# Reading an antibody interface on a bacterial aldolase

The target is a Bacillota protein annotated as 2-dehydro-3-deoxyphosphogluconate aldolase; the sequence shown may be one domain of it. The site consists mostly of loops, with a few helix and strand residues, and the binder is an antibody Fv.

Target sequence: MSKDYDAVKELGLCVLHVGINADGDEDAMRIAQEFQDLMGFLPRVGNSSIFSSDLIEIMKKDGPGEKGHIAIGTHDVKAAAEFFEKRGMGLKKETEKYTEDGRLMFVYLDKQIAGFAIHLKLY

Starting design: VH: EVQLVQSGAEVKKPGSSVKVSCKASGGNFSNGRMSWVRQAPGQGLEWMGVILISYSMTDYAQKFQGRVTITADESTSTAYMELSSLRSEDTAVYYCARHLRRGGSRVLAYWGQGTLVTVSS VL: NFMLTQPHSVSESPGKTVTISCTRSSGSIRSSGVQWYQQRPGSAPTTVIYRGTNRPSGVPDRFSGSIDSSSNSASLTISGLKTEDEADYYCQSIDLNTADLVFGGGTKLTVL

In silico complex, binder last:
């Protein structure tokens, strides 16, 4: 790979959110309240997580990543995944999710960086 | 407080498979991680892999990749470790161990009693 | 991956103090953390120190842990040794890239 290749530009990569691991529903709600009180992030409560705005995902159960996770958005998850595989960053196949028309829309990568799990998401 | 109770000892022939169970009580089984660790006679502890239970996400030590499968059944609060293509070197005591949650996911806080698996002709 | 190196054995008399070392070959032991487990003969391991210096409830305060970043090592110190402390002791750390847990080779403590 050329040292001048800019994967962020070429693959359209962006940070969608940072994931935080909570210790159950009550702990997740407490953290979400703190984001609302101190930063004005409005909560959106789901089944497995609470989004404090679109920026922060609070996992109700201890989730992927020693320190949490980073969600990387791209317009083409398959292309991004293929690029990363060539560099030694594989996929956690069991986490793959697909659109109704069969495009790969979500997958966790098989390694952490600095204690953060990383997933790709189609946006 | 979490308690972990494992299935009984097994004697296996080379080339076969073994599946060890680990039933948890106390705590929230689905919230967090369970590891499997083995110890050959007279030897040290060797980490085999982990499951993040509610997400069914696994990581295996490279040495066991392709031979080990770790699963969990949330409805019975039971984790399983299956090791295939057994060899005499796989004779060991196999432990399940529950990770500490939140900020301590690298810490094995609770251990099962161990399951002796003997592989001999 | 990395290695954790422990002495094979240590011994000391009741009432005295012993220190068991654990040296990590690569990657910071401080940022990765270190746990210590005690295993008495015929028993499952139990946690005596986690995250370098913390003692679980029920573990006597004569057990302590420390980290020395300059030598990339951790130590388990047991003061006021009792015969019940005779056991194997394992340190453990994590590979922050793979999330693999790695154990040291273990140290047999004999209380004479």

Residues are numbered sequentially along each chain, rather than by an antibody scheme. All structures and binding effects here are computed predictions, and none has been measured.

## Design 1

Q: What does heavy-chain Asn31Asp/Ser56Asp/Arg106Ser do to the starting design?

A: The modelled interface deteriorates sharply, and the starting design stays. Heavy-chain Asn31 originally hydrogen-bonds to target Asp23 and the Asp62 backbone, heavy-chain Ser56 grazes target Glu94, and heavy-chain Arg106 forms a salt bridge with target Glu66. The variant cannot be placed reliably. Adding two acids and removing a base plausibly repels this acidic surface, though no single substitution can be blamed.

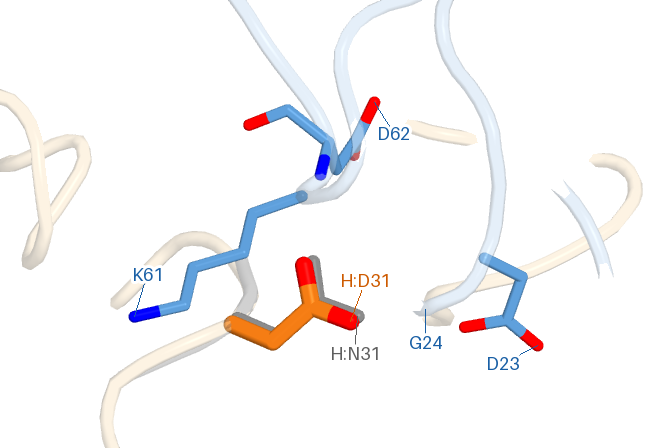
Heavy-chain Asn31Asp laid onto the earlier pose, with the old side chain gray, the new one orange, and target Asp23, Lys61 and Asp62 blue. Each close-up shows one of several predicted models, with close polar atoms joined by dashes; the description keeps to bonds found in a majority of the models.

## Design 2

Q: How does heavy-chain Tyr55Phe fare with light-chain Leu96Tyr?

A: The modelled interface improves, and both substitutions carry forward. Heavy-chain Phe55 lies against target Met59, Gly63 and Pro64 just as tyrosine does, suggesting that the hydroxyl is dispensable. Light-chain Tyr96 replaces leucine's glancing contacts with packing against target Glu66 and Gly115, while heavy-chain Arg106 stops packing against that glutamate. The larger ring may fill space better, but the two effects are not separated.

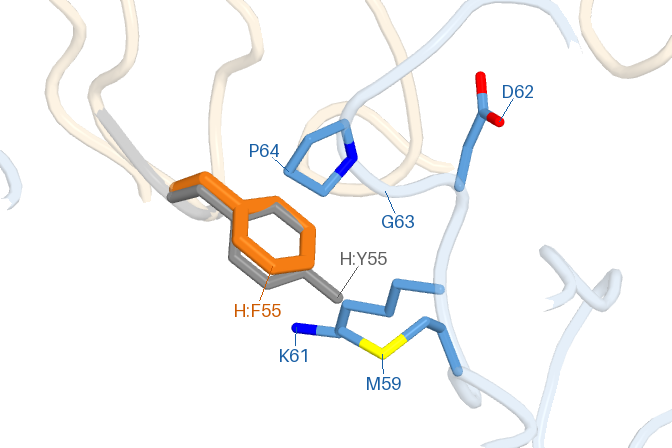
Heavy-chain Tyr55Phe with target Met59, Gly63 and Pro64.

## Design 3

Q: What follows from heavy-chain Arg102Leu with light-chain Ile94Thr/Ala99Asn?

A: These improve the modelled interface, giving the best design so far. Heavy-chain Leu102 gives up arginine's salt bridge to target Asp27 but removes a like charge near target Arg30. It also adds packing against target Asn21 and Asp62, with a backbone hydrogen bond to the latter.

Light-chain Asn99 hydrogen-bonds to target Gln112, which alanine hardly reaches, while light-chain positions 94 and 96 lose their packing. Reduced repulsion and new hydrogen bonds may together outweigh the losses.

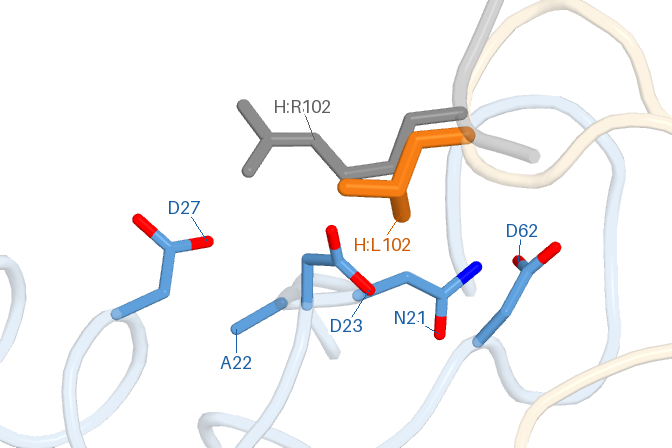
Heavy-chain Arg102Leu with target Asn21, Asp23, Asp27 and Asp62.

## Design 4

Q: What does heavy-chain Met57Ile do alone?

A: The modelled interface holds about level, so methionine stays. The shorter, branched isoleucine keeps target Thr95 and gains Lys92 but loses Pro64 and Tyr108, apparently an even trade.

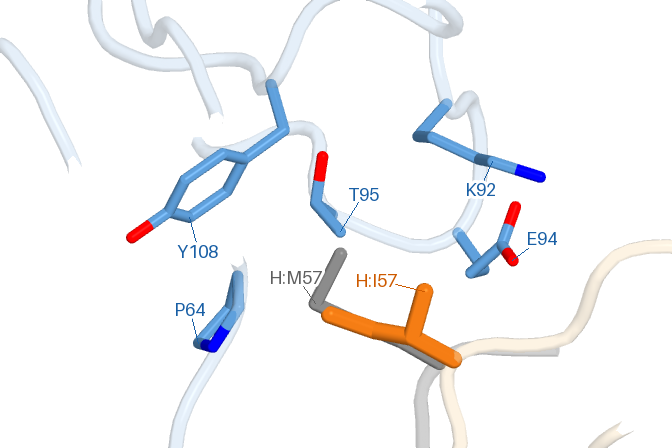
Heavy-chain Met57Ile with target Pro64, Lys92, Thr95 and Tyr108.

## Design 5

Q: How does heavy-chain Leu52Tyr/Ser54Thr/Arg106Tyr compare with the best design so far?

A: The modelled interface improves, and all three are kept. Heavy-chain Tyr106 retains arginine's packing against target Glu66, adds packing against Asp62, and hydrogen-bonds to Asn21 and Asp62. Heavy-chain Tyr52 still covers target Gly63 and Pro64, and heavy-chain Thr54 still meets target Lys61.

The pose also shifts: heavy-chain Arg33 reaches the target Gly65 backbone, and heavy-chain Phe55 trades target Pro64 for Ser48. The new hydrogen bonds may help, but the gain belongs to the set.

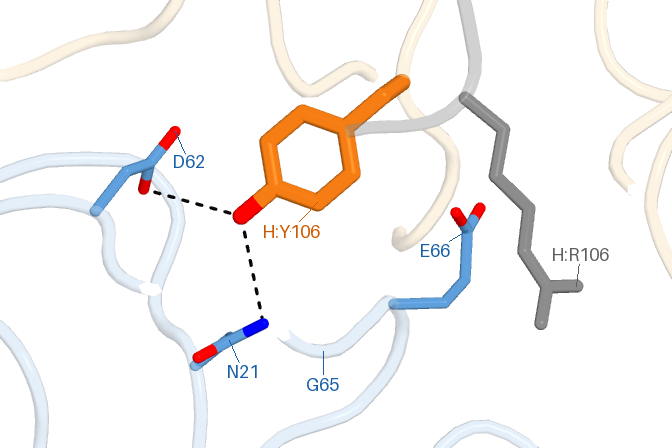
Heavy-chain Arg106Tyr, with the old binder laid onto the new pose beside target Asn21, Asp62 and Glu66.

## Design 6

Q: What happens with heavy-chain Gly32Pro/Tyr106Met and light-chain Asn99Leu?

A: The modelled interface deteriorates severely, and the set is dropped. No dependable pose emerges. Methionine cannot reproduce the hydrogen bonds from heavy-chain Tyr106 to target Asn21 and Asp62. Proline may strain the loop where heavy-chain Gly32 skims target Asp62, and light-chain Leu99 removes a polar neighbor of target Gln112. Any of these could contribute.

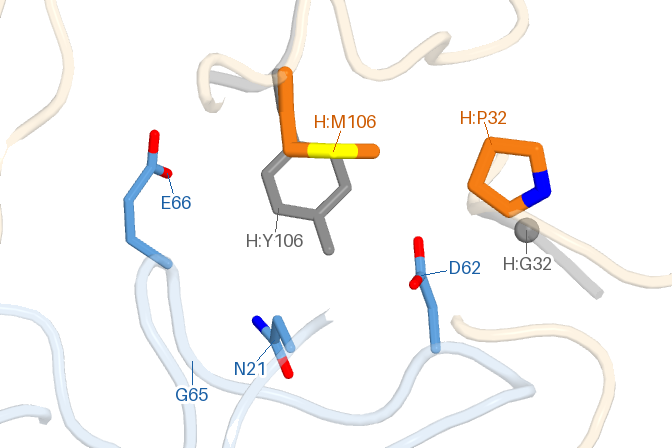
Heavy-chain Gly32Pro/Tyr106Met laid onto the earlier pose, with target Asn21, Asp62 and Glu66.

## Design 7

Q: What is the effect of heavy-chain Tyr106Arg with light-chain Tyr96Lys?

A: A large deterioration of the modelled interface follows, and neither is kept. Besides heavy-chain Tyr106, the pair removes the light-chain ring that now rests against target Glu66, Ala114 and Gly115. The new contacts cannot be modelled confidently, but flexible cations seem unable to replace both rings, even beside a glutamate.

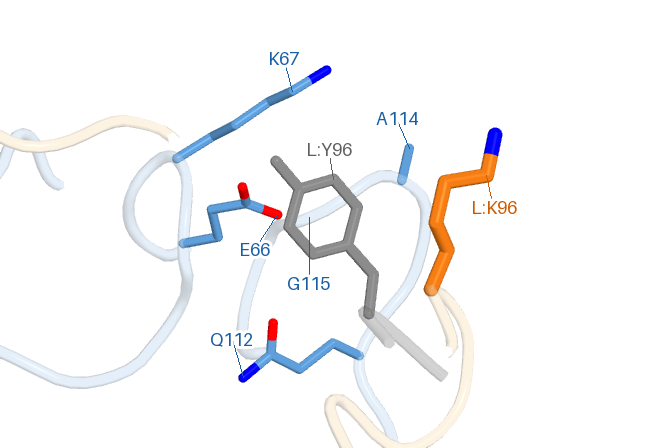
Light-chain Tyr96Lys with target Glu66, Lys67, Ala114 and Gly115.

## Design 8

Q: How does heavy-chain Tyr52Leu/Thr54Ser fare with light-chain Tyr96Leu?

A: The modelled interface is about as good as before, and the best design so far stands. Heavy-chain Leu52 still covers target Gly63 and Pro64, and light-chain Leu96 still meets target Glu66, Ala114 and Gly115. Heavy-chain Ser54 loses steady contact with target Lys61. In this combination, leucine appears to supply much of the packing that the rings provide.

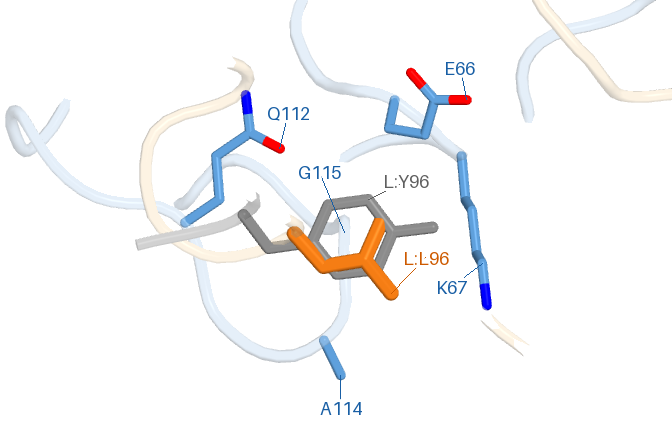
Light-chain Tyr96Leu with target Glu66, Ala114 and Gly115.

## Design 9

Q: What does heavy-chain Tyr106Lys do alone?

A: The modelled interface deteriorates greatly, so tyrosine stays. This one substitution leaves no reliable pose. Lysine lacks the ring that lies against target Asp62 and Glu66 and the hydroxyl that can bond to Asn21 and Asp62. Losing that fit is a likelier cause than positive charge itself, since the earliest designs accommodate arginine here.

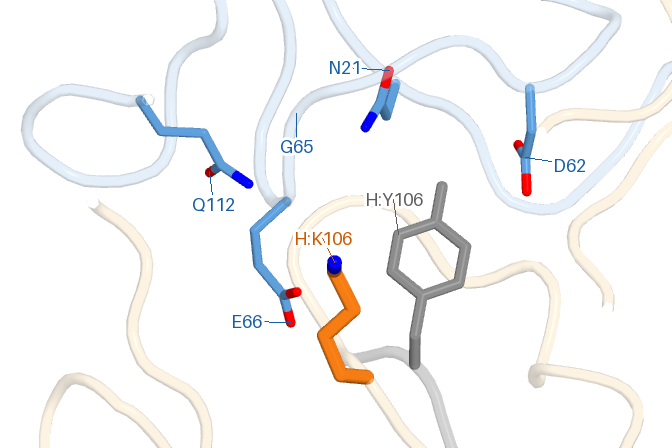
Heavy-chain Tyr106Lys laid onto the earlier pose, with target Asn21, Asp62 and Glu66.

## Design 10

Q: What follows from light-chain Tyr96Phe?

A: The modelled interface neither improves nor deteriorates appreciably, and tyrosine is retained. Phenylalanine keeps the packing against target Glu66, Ala114 and Gly115 and adds Lys67, while its backbone hydrogen bond moves from target Gln112 to Gly115. The hydroxyl seems to matter little here.

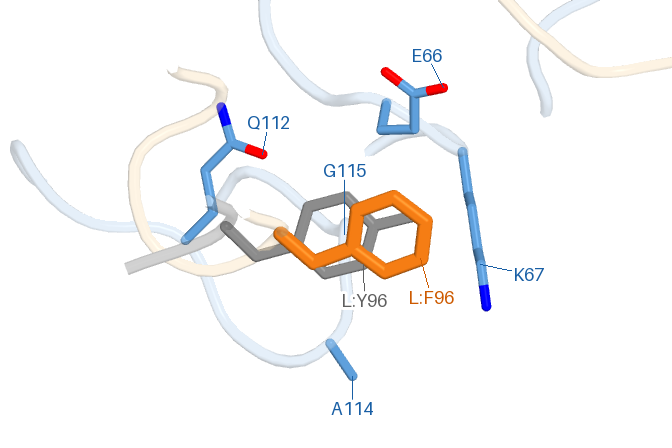
Light-chain Tyr96Phe with target Glu66, Lys67, Gln112 and Gly115.

## Design 11

Q: What happens when heavy-chain Tyr52Phe/Phe55Leu accompanies light-chain Tyr96Phe?

A: The modelled interface deteriorates steeply, and none carries forward. Heavy-chain Phe55 spans target Ser48, Met59, Lys61, Asp62 and Gly63, whereas leucine reaches only Pro64. Heavy-chain Phe52 loses target Gly63, and light-chain Phe96 loses target Ala114. Because the light-chain substitution is neutral alone, suspicion falls on the heavy-chain pair, especially the lost ring at 55.

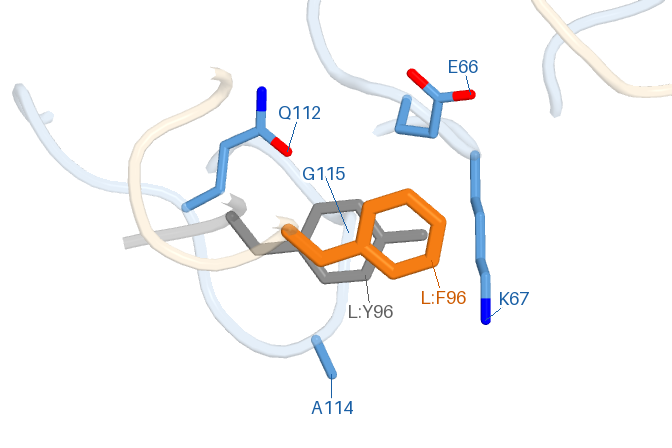
Light-chain Tyr96Phe with target Glu66, Ala114 and Gly115.

## Design 12

Q: How does heavy-chain Gly32Tyr/Arg33Trp/Arg101Tyr fare?

A: With these three, the modelled interface deteriorates drastically, and they are discarded. Heavy-chain Arg33 forms a salt bridge with target Asp62 and bonds to the Gly63 and Gly65 backbones, while heavy-chain Arg101 pairs with target Asp23. The variant has no trustworthy placement. Neutral rings cannot replace those charge pairs, and tyrosine in place of glycine may crowd the loop.

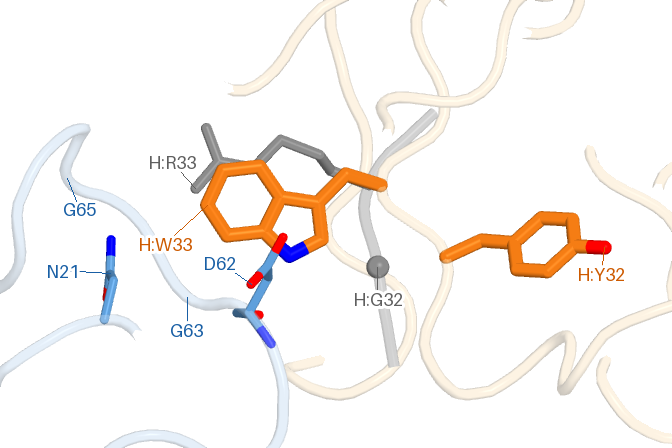
Heavy-chain Gly32Tyr/Arg33Trp laid onto the earlier pose, with target Asp62, Gly63 and Gly65.

## Design 13

Q: What is the effect of heavy-chain Phe55Leu/Tyr106Leu?

A: The modelled interface deteriorates heavily, so both rings stay. The new contacts are uncertain, but leucine probably cannot match the reach of heavy-chain Phe55 around target Met59, and it has no hydroxyl to offer target Asn21 and Asp62. Hydrophobicity alone appears insufficient for this pair.

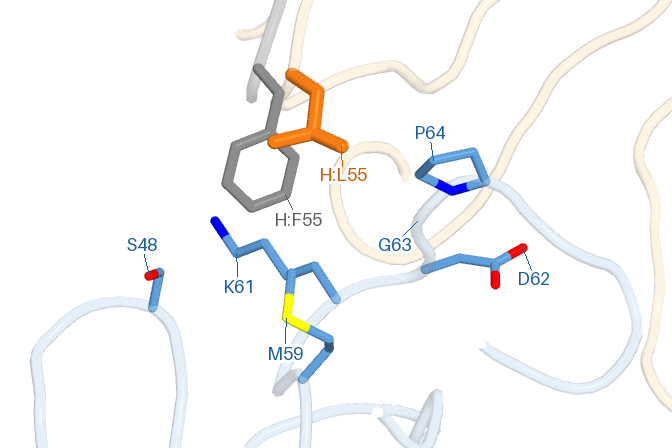
Heavy-chain Phe55Leu with target Ser48, Met59, Lys61 and Pro64.

## Design 14

Q: What does heavy-chain Met57Ile do to the best design so far?

A: The modelled interface improves, and the substitution is kept. Isoleucine adds target Lys92 while retaining Pro64, Thr95 and Tyr108. Elsewhere, heavy-chain Tyr52 gains packing against target Asp62, although hydrogen bonds from heavy-chain Arg33 to target Gly65 and from heavy-chain Tyr106 to target Asp62 disappear. The same substitution is neutral in design 4, so the pose shift in design 5 may let isoleucine fit better.

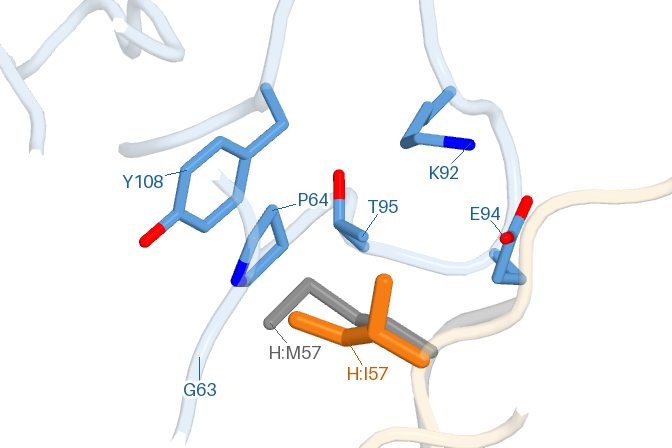
Heavy-chain Met57Ile with target Pro64, Lys92, Thr95 and Tyr108.

## What the predictions favor

Design 14 is the overall best, with a modelled interface far better than the starting one. It carries heavy-chain Leu52Tyr/Ser54Thr/Tyr55Phe/Met57Ile/Arg102Leu/Arg106Tyr and light-chain Ile94Thr/Leu96Tyr/Ala99Asn.

Final design: VH: EVQLVQSGAEVKKPGSSVKVSCKASGGNFSNGRMSWVRQAPGQGLEWMGVIYITFSITDYAQKFQGRVTITADESTSTAYMELSSLRSEDTAVYYCARHLRLGGSYVLAYWGQGTLVTVSS VL: NFMLTQPHSVSESPGKTVTISCTRSSGSIRSSGVQWYQQRPGSAPTTVIYRGTNRPSGVPDRFSGSIDSSSNSASLTISGLKTEDEADYYCQSTDYNTNDLVFGGGTKLTVL

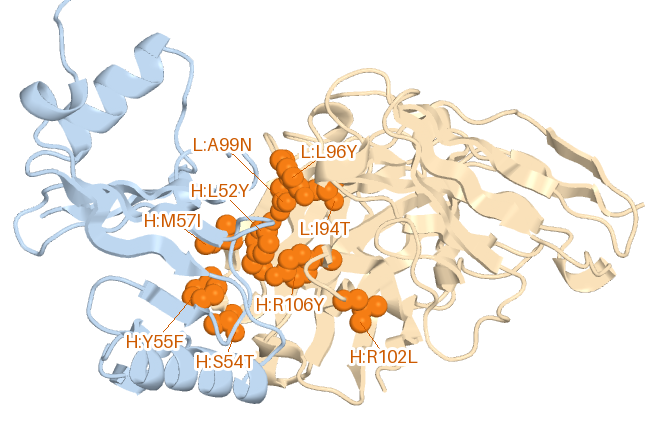
The final complex, with the target pale blue, the binder pale orange, and side chains that differ from the start as orange spheres.

The predictions favor a binder that covers the target loop from Lys61 to Glu66 with rings and matches nearby charges. Heavy-chain 106 favors tyrosine, which both packs and hydrogen-bonds, and heavy-chain 55 appears to need an aromatic ring. In the final pose, heavy-chain 57 favors branched, hydrophobic isoleucine. Heavy-chain Arg33, Arg101 and Asp59 supply salt bridges to target Asp62, Asp23 and Lys92, respectively.

Other positions look more tolerant: light-chain 96 accepts tyrosine or phenylalanine, and leucine serves there and at heavy-chain 52 in the combination tried. The predictions disfavor lysine at heavy-chain 106. On the less direct evidence of combined substitutions, they also argue against adding acids near the target's carboxylates, replacing heavy-chain Arg33 and Arg101 with bulky neutral residues, and exchanging the rings at heavy-chain 55 and 106 for aliphatic side chains.